Scientist: The target is a winged helix-turn-helix transcriptional regulator from Micromonospora, and the binder is a nanobody.
Target sequence: MTTDEKVLTLMARPRWRDEPPTAGELADRLGLPTDTVSTALQQLAADGKVRRVGEAFNGAWTWAPGKEQ
Starting binder sequence: QVQLQESGGGLVQPGGSLRLSCAASGRTSSDDVWSWFRQAPGKEREFVAVAGWGSGFTFYADSVQGRFTVSRDDAKNTVYLQMNSLKPEDTAVYYCAIDDGRSPPLDFSYWGQGTQVTVSS

Predicted structure:
Amino acid sequence: MTTDEKVLTLMARPRWRDEPPTAGELADRLGLPTDTVSTALQQLAADGKVRRVGEAFNGAWTWAPGKEQ
Amino acid sequence: QVQLQESGGGLVQPGGSLRLSCAASGRTSSDDVWSWFRQAPGKEREFVAVAGWGSGFTFYADSVQGRFTVSRDDAKNTVYLQMNSLKPEDTAVYYCAIDDGRSPPLDFSYWGQGTQVTVSS
């Protein structure tokens, strides 16, 4: 799986529905550097697959899946 | 333990459609992630689609976006892959997999045996 596929697949887990994750939280779970996951999220957002939805307490952006068809 | 059984594969002409099914037996969870993968001869297994819990959380590989649709029937403990507008490059063994989140994330602990899809003129 590519990094983008890993990020999307992890975000599909229902536990994130009510608590959208930050890049750091996703990176921690995937065992990847936060910068790597942040870059993937920005590319996925450009492709319309994810979107920024808010900020965590520490000011980091939180992310959710983009709308499906 | 969970056992997965794919079905619905076969031979189809280009432009045709197939619907794959993946039925799980044993315990599953509403937090599980169900994914479809495929592997063509001589190639690495590649991601096709993912279905999380609820209808709002699905994702597709770019190569199948707009042609394939994944859906879930929780009452039947079954996931479907509707494949439309099939092309010869879609020829592969299609696998269903479940990631239960208890292993390292995305380790996909459970796999089916695969079902062959052949798209040929």
Every structure and binding outcome discussed here is a computer estimate drawn from predicted interfaces; none has been measured. The first step is p.Gly52Ile, in the binder's CDR2, counting residues sequentially along each chain. What does swapping the smallest residue for a bulky apolar one do?

Colleague: Predicted affinity stays about the same, so the starting design remains the running best. Gly52 only grazes target Ala12, whereas Ile52 packs against target Ala12 and Arg13. The modelled pose shifts, though, and binder Asp31 loses its salt bridge with target Arg13 while Val50 loses its packing on target Ala12. The new apolar contact and those losses may roughly offset each other.

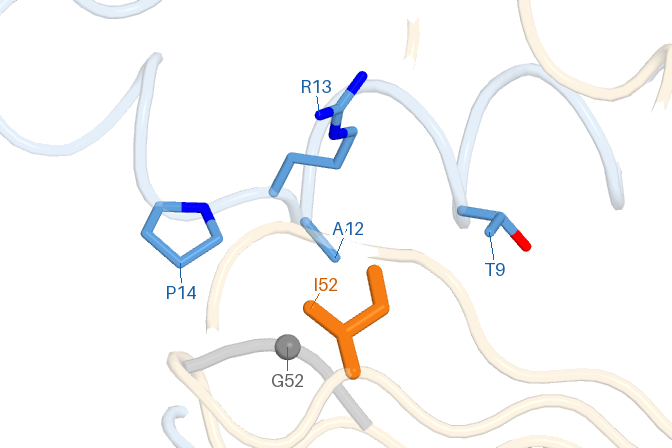
Close-up of p.Gly52Ile, with the old side chain in gray, the new one in orange and target residues Thr9, Ala12, Arg13 and Pro14 in blue. Throughout, dashed lines are the polar contacts of just the one model drawn; only those that persist from model to model count as bonds in the text.

Scientist: Next is p.Asp31Glu in CDR1, which keeps the negative charge but lengthens the side chain. How does that come out?

Colleague: It is computed to be neutral, and the running best is unchanged. Asp31 forms salt bridges with target Arg13 and Arg15, plus hydrogen bonds involving both its backbone and its side chain. Glu31 instead makes a salt bridge with target Arg17 and packs on target Pro14. The acid finds another basic partner, which probably explains why little is lost overall.

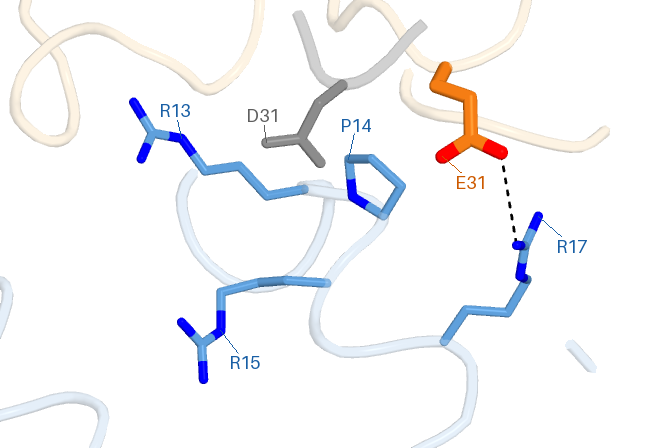
Close-up of p.Asp31Glu, with target residues Arg13, Pro14, Arg15 and Arg17.

Scientist: The following step pairs p.Gly52Glu + p.Phe108His. One puts an acid in CDR2; the other replaces an apolar ring in CDR3 with a more polar one. What is the result?

Colleague: The pair is predicted to bind far worse, and neither mutation is kept. In the running best, Gly52 has only a slight contact with target Ala12, while Phe108 packs on target Thr9. With both changes, the model finds no placement reliable enough to interpret, so there are no new contacts to reason from. The fault can't be assigned to either mutation.

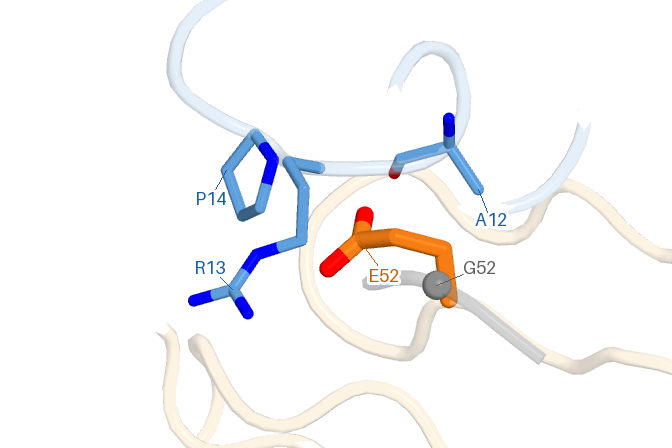
Close-up of p.Gly52Glu, with target residues Ala12, Arg13 and Pro14.

Scientist: Now p.Phe57Ala, which trims a large aromatic side chain in CDR2 to a methyl group. Where does that leave the binder?

Colleague: It is predicted to bind better, so Ala57 is carried forward in a new running best. Phe57 packs on target Pro65, and the much smaller Ala57 still does. Elsewhere, binder Asp31 gains packing on target Arg15. These contacts don't fully explain the gain; perhaps the smaller side chain is simply easier to accommodate.

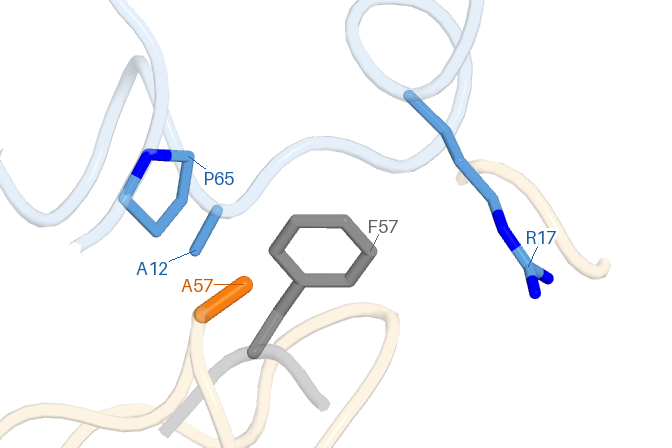
Close-up of p.Phe57Ala, with target residues Ala12, Arg17 and Pro65.

Scientist: With Ala57 in place, the next step is p.Asp31Gln + p.Phe59Val. The first removes a charge in CDR1, and the second shrinks an aromatic residue in CDR2. What happens?

Colleague: Predicted affinity falls sharply, and the running best stays as it was. Before the change, Asp31 holds target Arg13 and Arg15 through salt bridges, and Phe59 packs on target Leu8 and Pro65. Afterwards the modelled pose is too uncertain to read. Gln31 cannot replace the lost charge, and Val59 offers less surface, but the pair doesn't show which matters more.

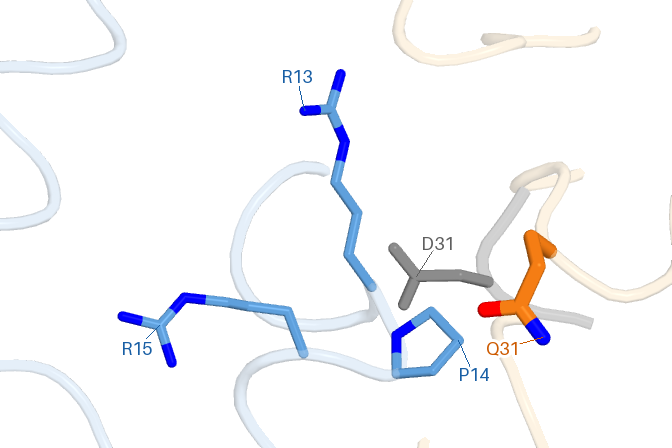
Close-up of p.Asp31Gln, with target residues Arg13, Pro14 and Arg15.

Scientist: p.Phe59Val returns in the next step, this time as p.Phe59Val + p.Leu106Met. The partner mutation exchanges one apolar CDR3 side chain for a longer, more flexible one. How does this pair fare?

Colleague: It is predicted to bind worse, so both are dropped. Val59 keeps its packing on target Leu8 but loses target Pro65. Met106 retains Leu106's contacts with target Lys6, Thr9 and Leu30, and adds Met1 and Leu10. The reduced surface at 59 may contribute to the loss, but the two effects aren't separated.

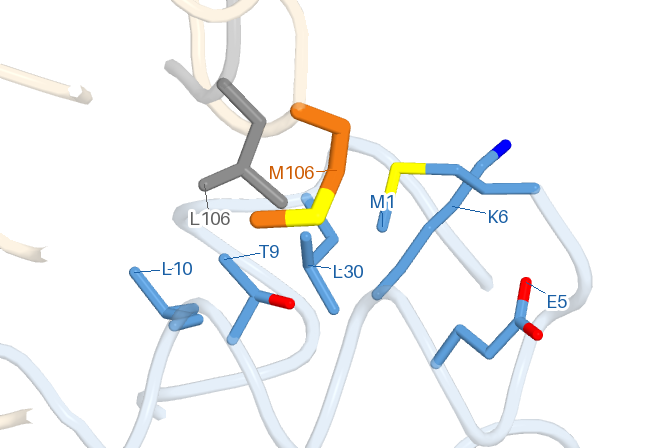
Close-up of p.Leu106Met, with target residues Met1, Glu5, Lys6, Thr9, Leu10 and Leu30.

Scientist: Consider p.Ser30Thr in CDR1, which adds one methyl group and keeps the hydroxyl. Does the prediction move?

Colleague: Hardly at all; the two designs are computed to be equivalent, and Ser30 stays. Both Ser30 and Thr30 sit at the margin, with only a faint contact to target Pro14. So small a change at the edge plausibly has little to act on.

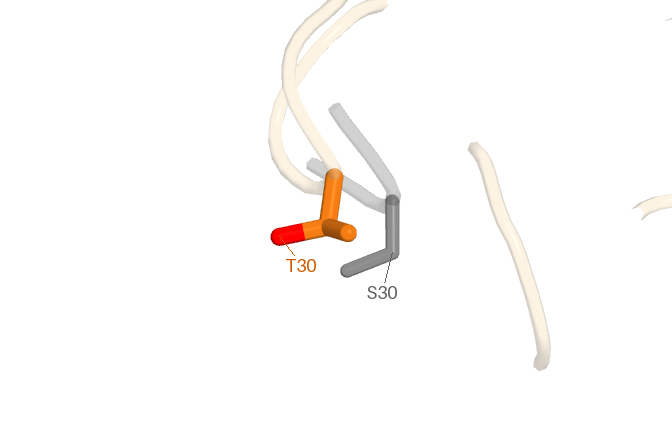
Close-up of p.Ser30Thr, where no target residue is close enough to be drawn.

Scientist: p.Gly101Glu comes next, placing a long acidic side chain in CDR3. What does the model say?

Colleague: Predicted affinity is essentially level, and the running best is retained. Gly101 makes slight contact with target Arg13, while Glu101 packs on target Pro14. Binder Asp31 loses its salt bridge with target Arg13, but binder Val33 gains packing on target Ala12, and Trp53 gains a backbone-to-backbone hydrogen bond there. The gains and losses may balance.

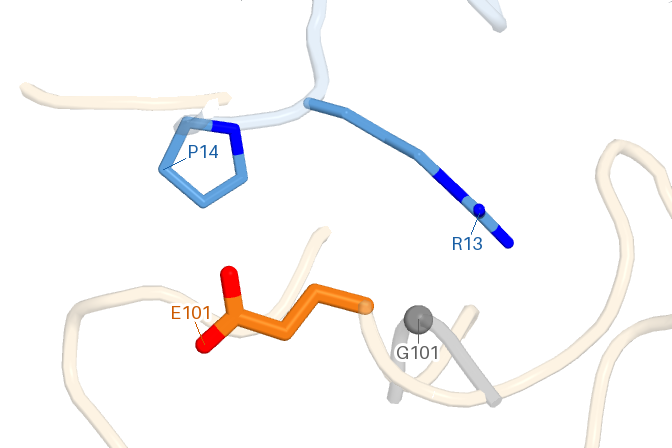
Close-up of p.Gly101Glu, with the old binder laid onto the new pose and target residues Arg13 and Pro14.

Scientist: The next step is p.Phe59Trp + p.Asp99Glu. The first enlarges the CDR2 aromatic and adds a polar group; the second lengthens a CDR3 acid. What do they do together?

Colleague: Together they are predicted to bind better, and both join Ala57 in the running best. Phe59 packs on target Leu8 and Pro65; Trp59 keeps those contacts, adds target Met11, Ala12 and Lys49, and hydrogen-bonds to the backbone of Lys49. Glu99 preserves Asp99's salt bridge with target Arg13 but loses its backbone hydrogen bond. The broader, partly polar tryptophan seems well suited to this surface, though this step alone doesn't separate the two mutations.

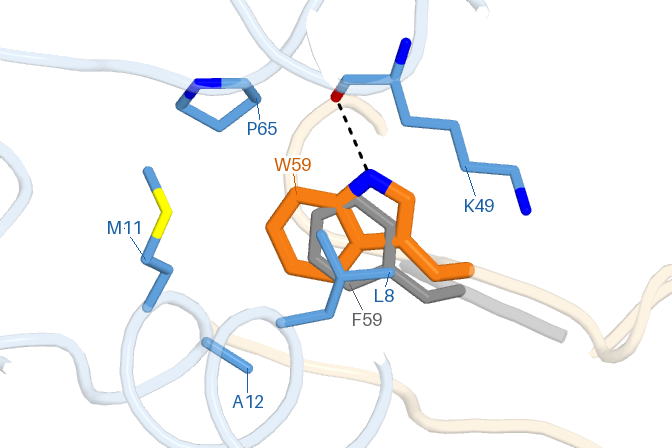
Close-up of p.Phe59Trp, with target residues Leu8, Met11, Ala12, Lys49 and Pro65.

Scientist: Then p.Trp59Phe can test that position with Glu99 held fixed. What is the outcome?

Colleague: The reversal is predicted to bind far worse, so Trp59 stays. Phe59 again packs only on target Leu8 and Pro65, giving up Met11, Ala12 and both interactions with Lys49. This isolates a large predicted benefit from Trp59 when Glu99 is present, probably through its wider surface and extra hydrogen bond. It leaves Glu99's own contribution open.

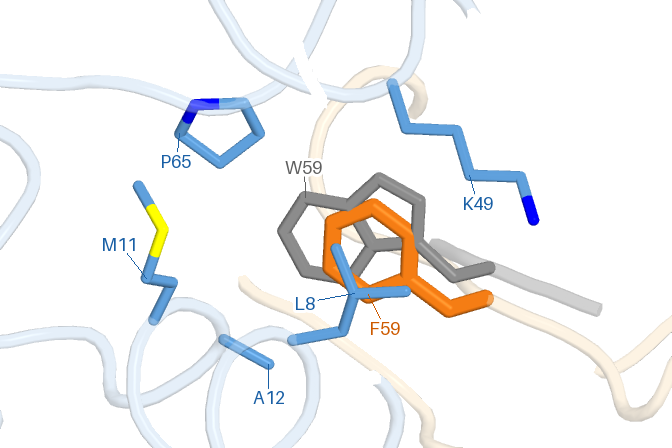
Close-up of p.Trp59Phe, with target residues Leu8, Met11, Ala12, Lys49 and Pro65.

Scientist: Next comes p.Val50Asn + p.Arg102Lys: a polar replacement for an apolar CDR2 residue, and a swap between basic residues in CDR3. How do they score together?

Colleague: They are computed to be unfavorable, and neither is adopted. Val50 packs on target Thr9, whereas Asn50 makes only slight contact with target Leu8, Thr9 and Ala12. Arg102 has a weak contact with target Arg13, and Lys102 has no steady one. Polar Asn50 may suit this mostly apolar spot poorly, but the pairing prevents a firm assignment.

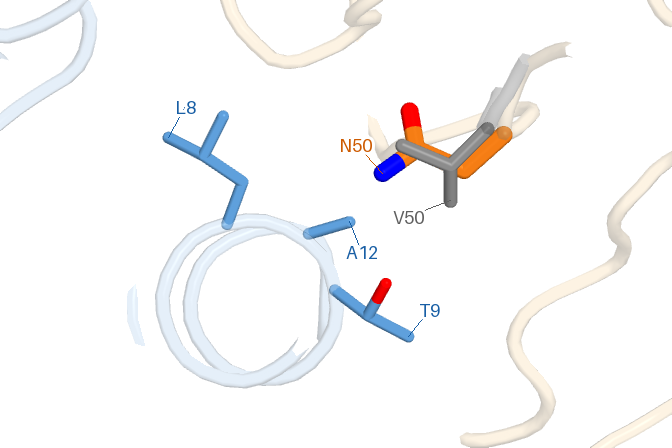
Close-up of p.Val50Asn, with target residues Leu8, Thr9 and Ala12.

Scientist: The next step is p.Ala57Phe + p.Pro104Arg, restoring the original CDR2 aromatic and adding a positive charge in CDR3. What does that give?

Colleague: The double change is predicted to bind worse, so Ala57 and Pro104 remain. Phe57 packs on target Arg17 and Pro65, more than Ala57 manages. Arg104 forms a salt bridge with target Asp28 but also lies near the like-charged target Arg29. Meanwhile, binder Trp53 loses its hydrogen bond to the backbone of target Met11 and its packing on target Ala12 and Pro14. Those losses may outweigh the new contacts, whichever mutation causes them.

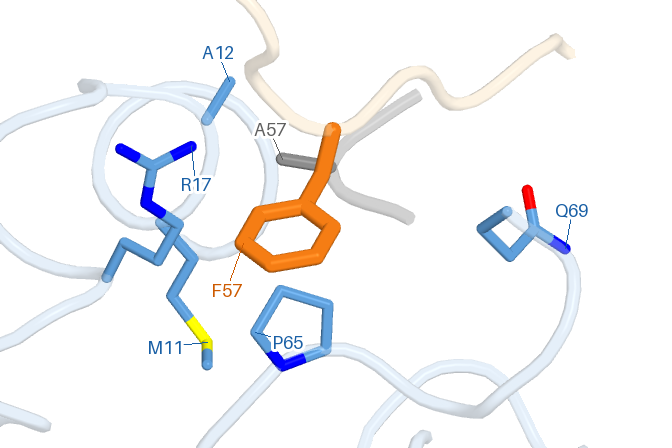
Close-up of p.Ala57Phe, with target residues Met11, Ala12, Arg17, Pro65 and Gln69.

Scientist: Now p.Glu99Val in CDR3, exchanging an acid for an apolar side chain. What follows?

Colleague: Predicted affinity falls, and Glu99 is kept. Glu99 forms a salt bridge with target Arg13; Val99 cannot, and only brushes target Thr9. Binder Leu106 also loses packing on target Leu10, and Phe108 loses target Thr9. Removing the charge that pairs with Arg13 is a likely cause.

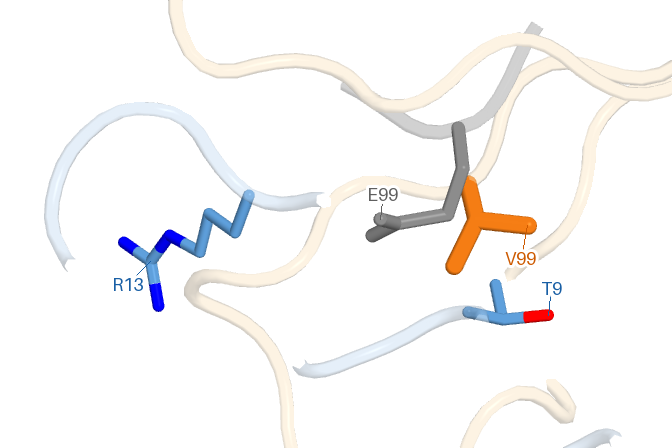
Close-up of p.Glu99Val, with target residues Thr9 and Arg13.

Scientist: Next is p.Phe108Trp, a larger aromatic in CDR3. How does position 108 respond?

Colleague: It is predicted to bind far worse, leaving Phe108 in the running best. Both Phe108 and Trp108 pack on target Thr9, so the local contact survives. However, binder Trp59 loses target Met11 and Ala12, and Phe47 loses target Glu5. The extra bulk may disturb these neighbors.

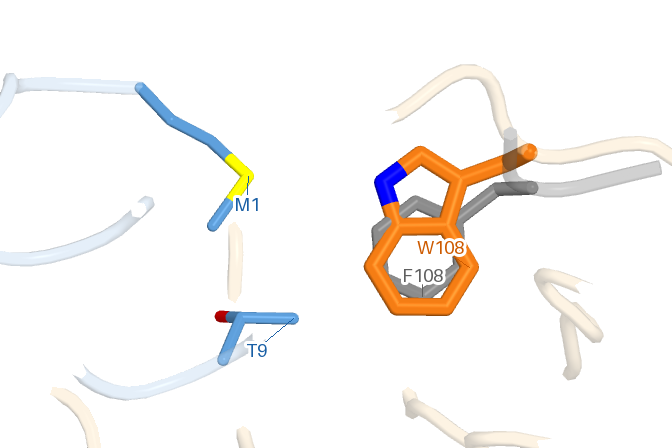
Close-up of p.Phe108Trp, with target residues Met1 and Thr9.

Scientist: What about p.Arg102Met, which replaces a charged CDR3 side chain with an apolar one?

Colleague: Little changes in the prediction, and Arg102 stays. Arg102 only lightly meets target Arg13, and Met102 has no lasting target contact. Binder Trp53 gains packing on target Arg13, while Leu106 loses target Leu10. The arginine's charge seems to contribute little here, perhaps because it sits beside another positive charge.

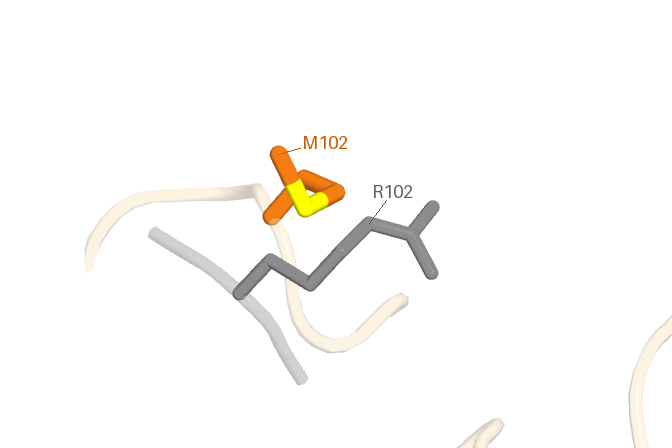
Close-up of p.Arg102Met, where no target residue is close enough to be drawn.

Scientist: The next mutation is p.Gly56Asp in CDR2, adding a negative charge. Where does it land?

Colleague: It is computed to be about even with the running best, which doesn't change. Gly56 lightly touches target Pro65 and Lys67; Asp56 packs on target Pro65 but forms no salt bridge with Lys67. Binder Leu106 also loses target Leu10. Without a charge pair, the added acid may have little to offer.

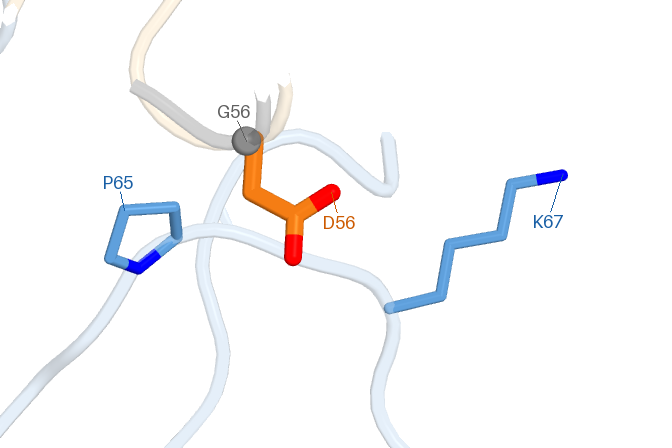
Close-up of p.Gly56Asp, with target residues Pro65 and Lys67.

Scientist: And p.Pro105Thr, replacing a rigid CDR3 residue with a more flexible, polar one?

Colleague: This is predicted to bind better, and Thr105 enters the running best. Pro105 makes slight contact with target Arg13 and Arg29, whereas Thr105 makes a backbone hydrogen bond to target Arg13. Binder Asp100 gains another, Glu99 packs on target Thr9, and Phe108 reaches target Met1. Releasing proline's backbone restriction may help CDR3 settle around Arg13.

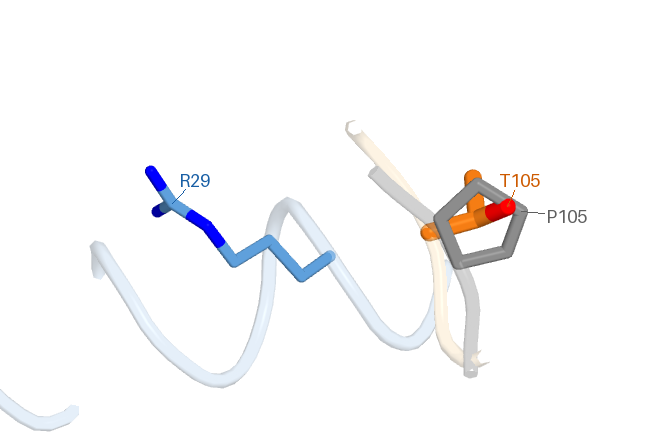
Close-up of p.Pro105Thr, with target residue Arg29.

Scientist: Which design is the overall best, and what does this target want from a binder?

Colleague: The overall best is the last running best, carrying p.Phe57Ala + p.Phe59Trp + p.Asp99Glu + p.Pro105Thr. It is predicted to bind far better than the starting design.
Final binder sequence: QVQLQESGGGLVQPGGSLRLSCAASGRTSSDDVWSWFRQAPGKEREFVAVAGWGSGATWYADSVQGRFTVSRDDAKNTVYLQMNSLKPEDTAVYYCAIEDGRSPTLDFSYWGQGTQVTVSS

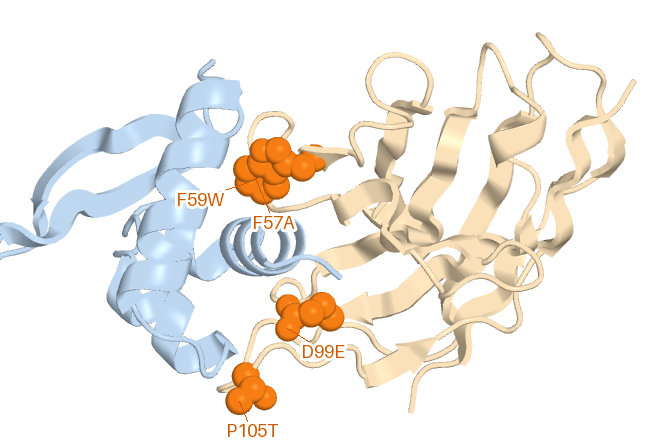
The whole final complex, with the target in pale blue, the binder in pale orange and the side chains that differ from the start shown as orange spheres.

Colleague: The predictions favor a binder that covers the target's apolar surface while placing an acid near Arg13. Position 59 gives the clearest lesson: it wants a broad aromatic that can also hydrogen-bond. Trp59 spans target Leu8, Met11, Ala12, Lys49 and Pro65, and cutting it back to Phe is costly. Val at 59 appears only in losing pairs, so its own cost is uncertain.

Position 99 favors an acid facing Arg13. Val is worse there, but whether Glu beats Asp is unresolved. At 105, Thr is preferred to Pro, alongside more backbone hydrogen bonds to Arg13. Position 108 suits Phe, which packs on Met1 and Thr9 in the final model; the larger Trp should be avoided, while His remains uncertain because it was paired.

Small Ala works better than Phe at 57 in the original setting; the later return to Phe came with another mutation. Apolar residues at 50 and 106 fit their surroundings, but Asn50 and Met106 were each tested only in pairs. Trp53 also contributes apolar packing and hydrogen bonds, and binder Asp62 pairs with target Lys49, though neither was varied.

Positions 30, 56, 101 and 102 tolerate the single changes tried, as does 52 with Ile; Glu52 is unresolved. At 31, Glu can replace Asp, while Gln's separate effect is unknown. The main things to avoid are losing the acid at 99, shrinking the aromatic at 59 and overfilling position 108. More contacts alone don't guarantee a better prediction; a new side chain also has to leave its neighbors' contacts intact.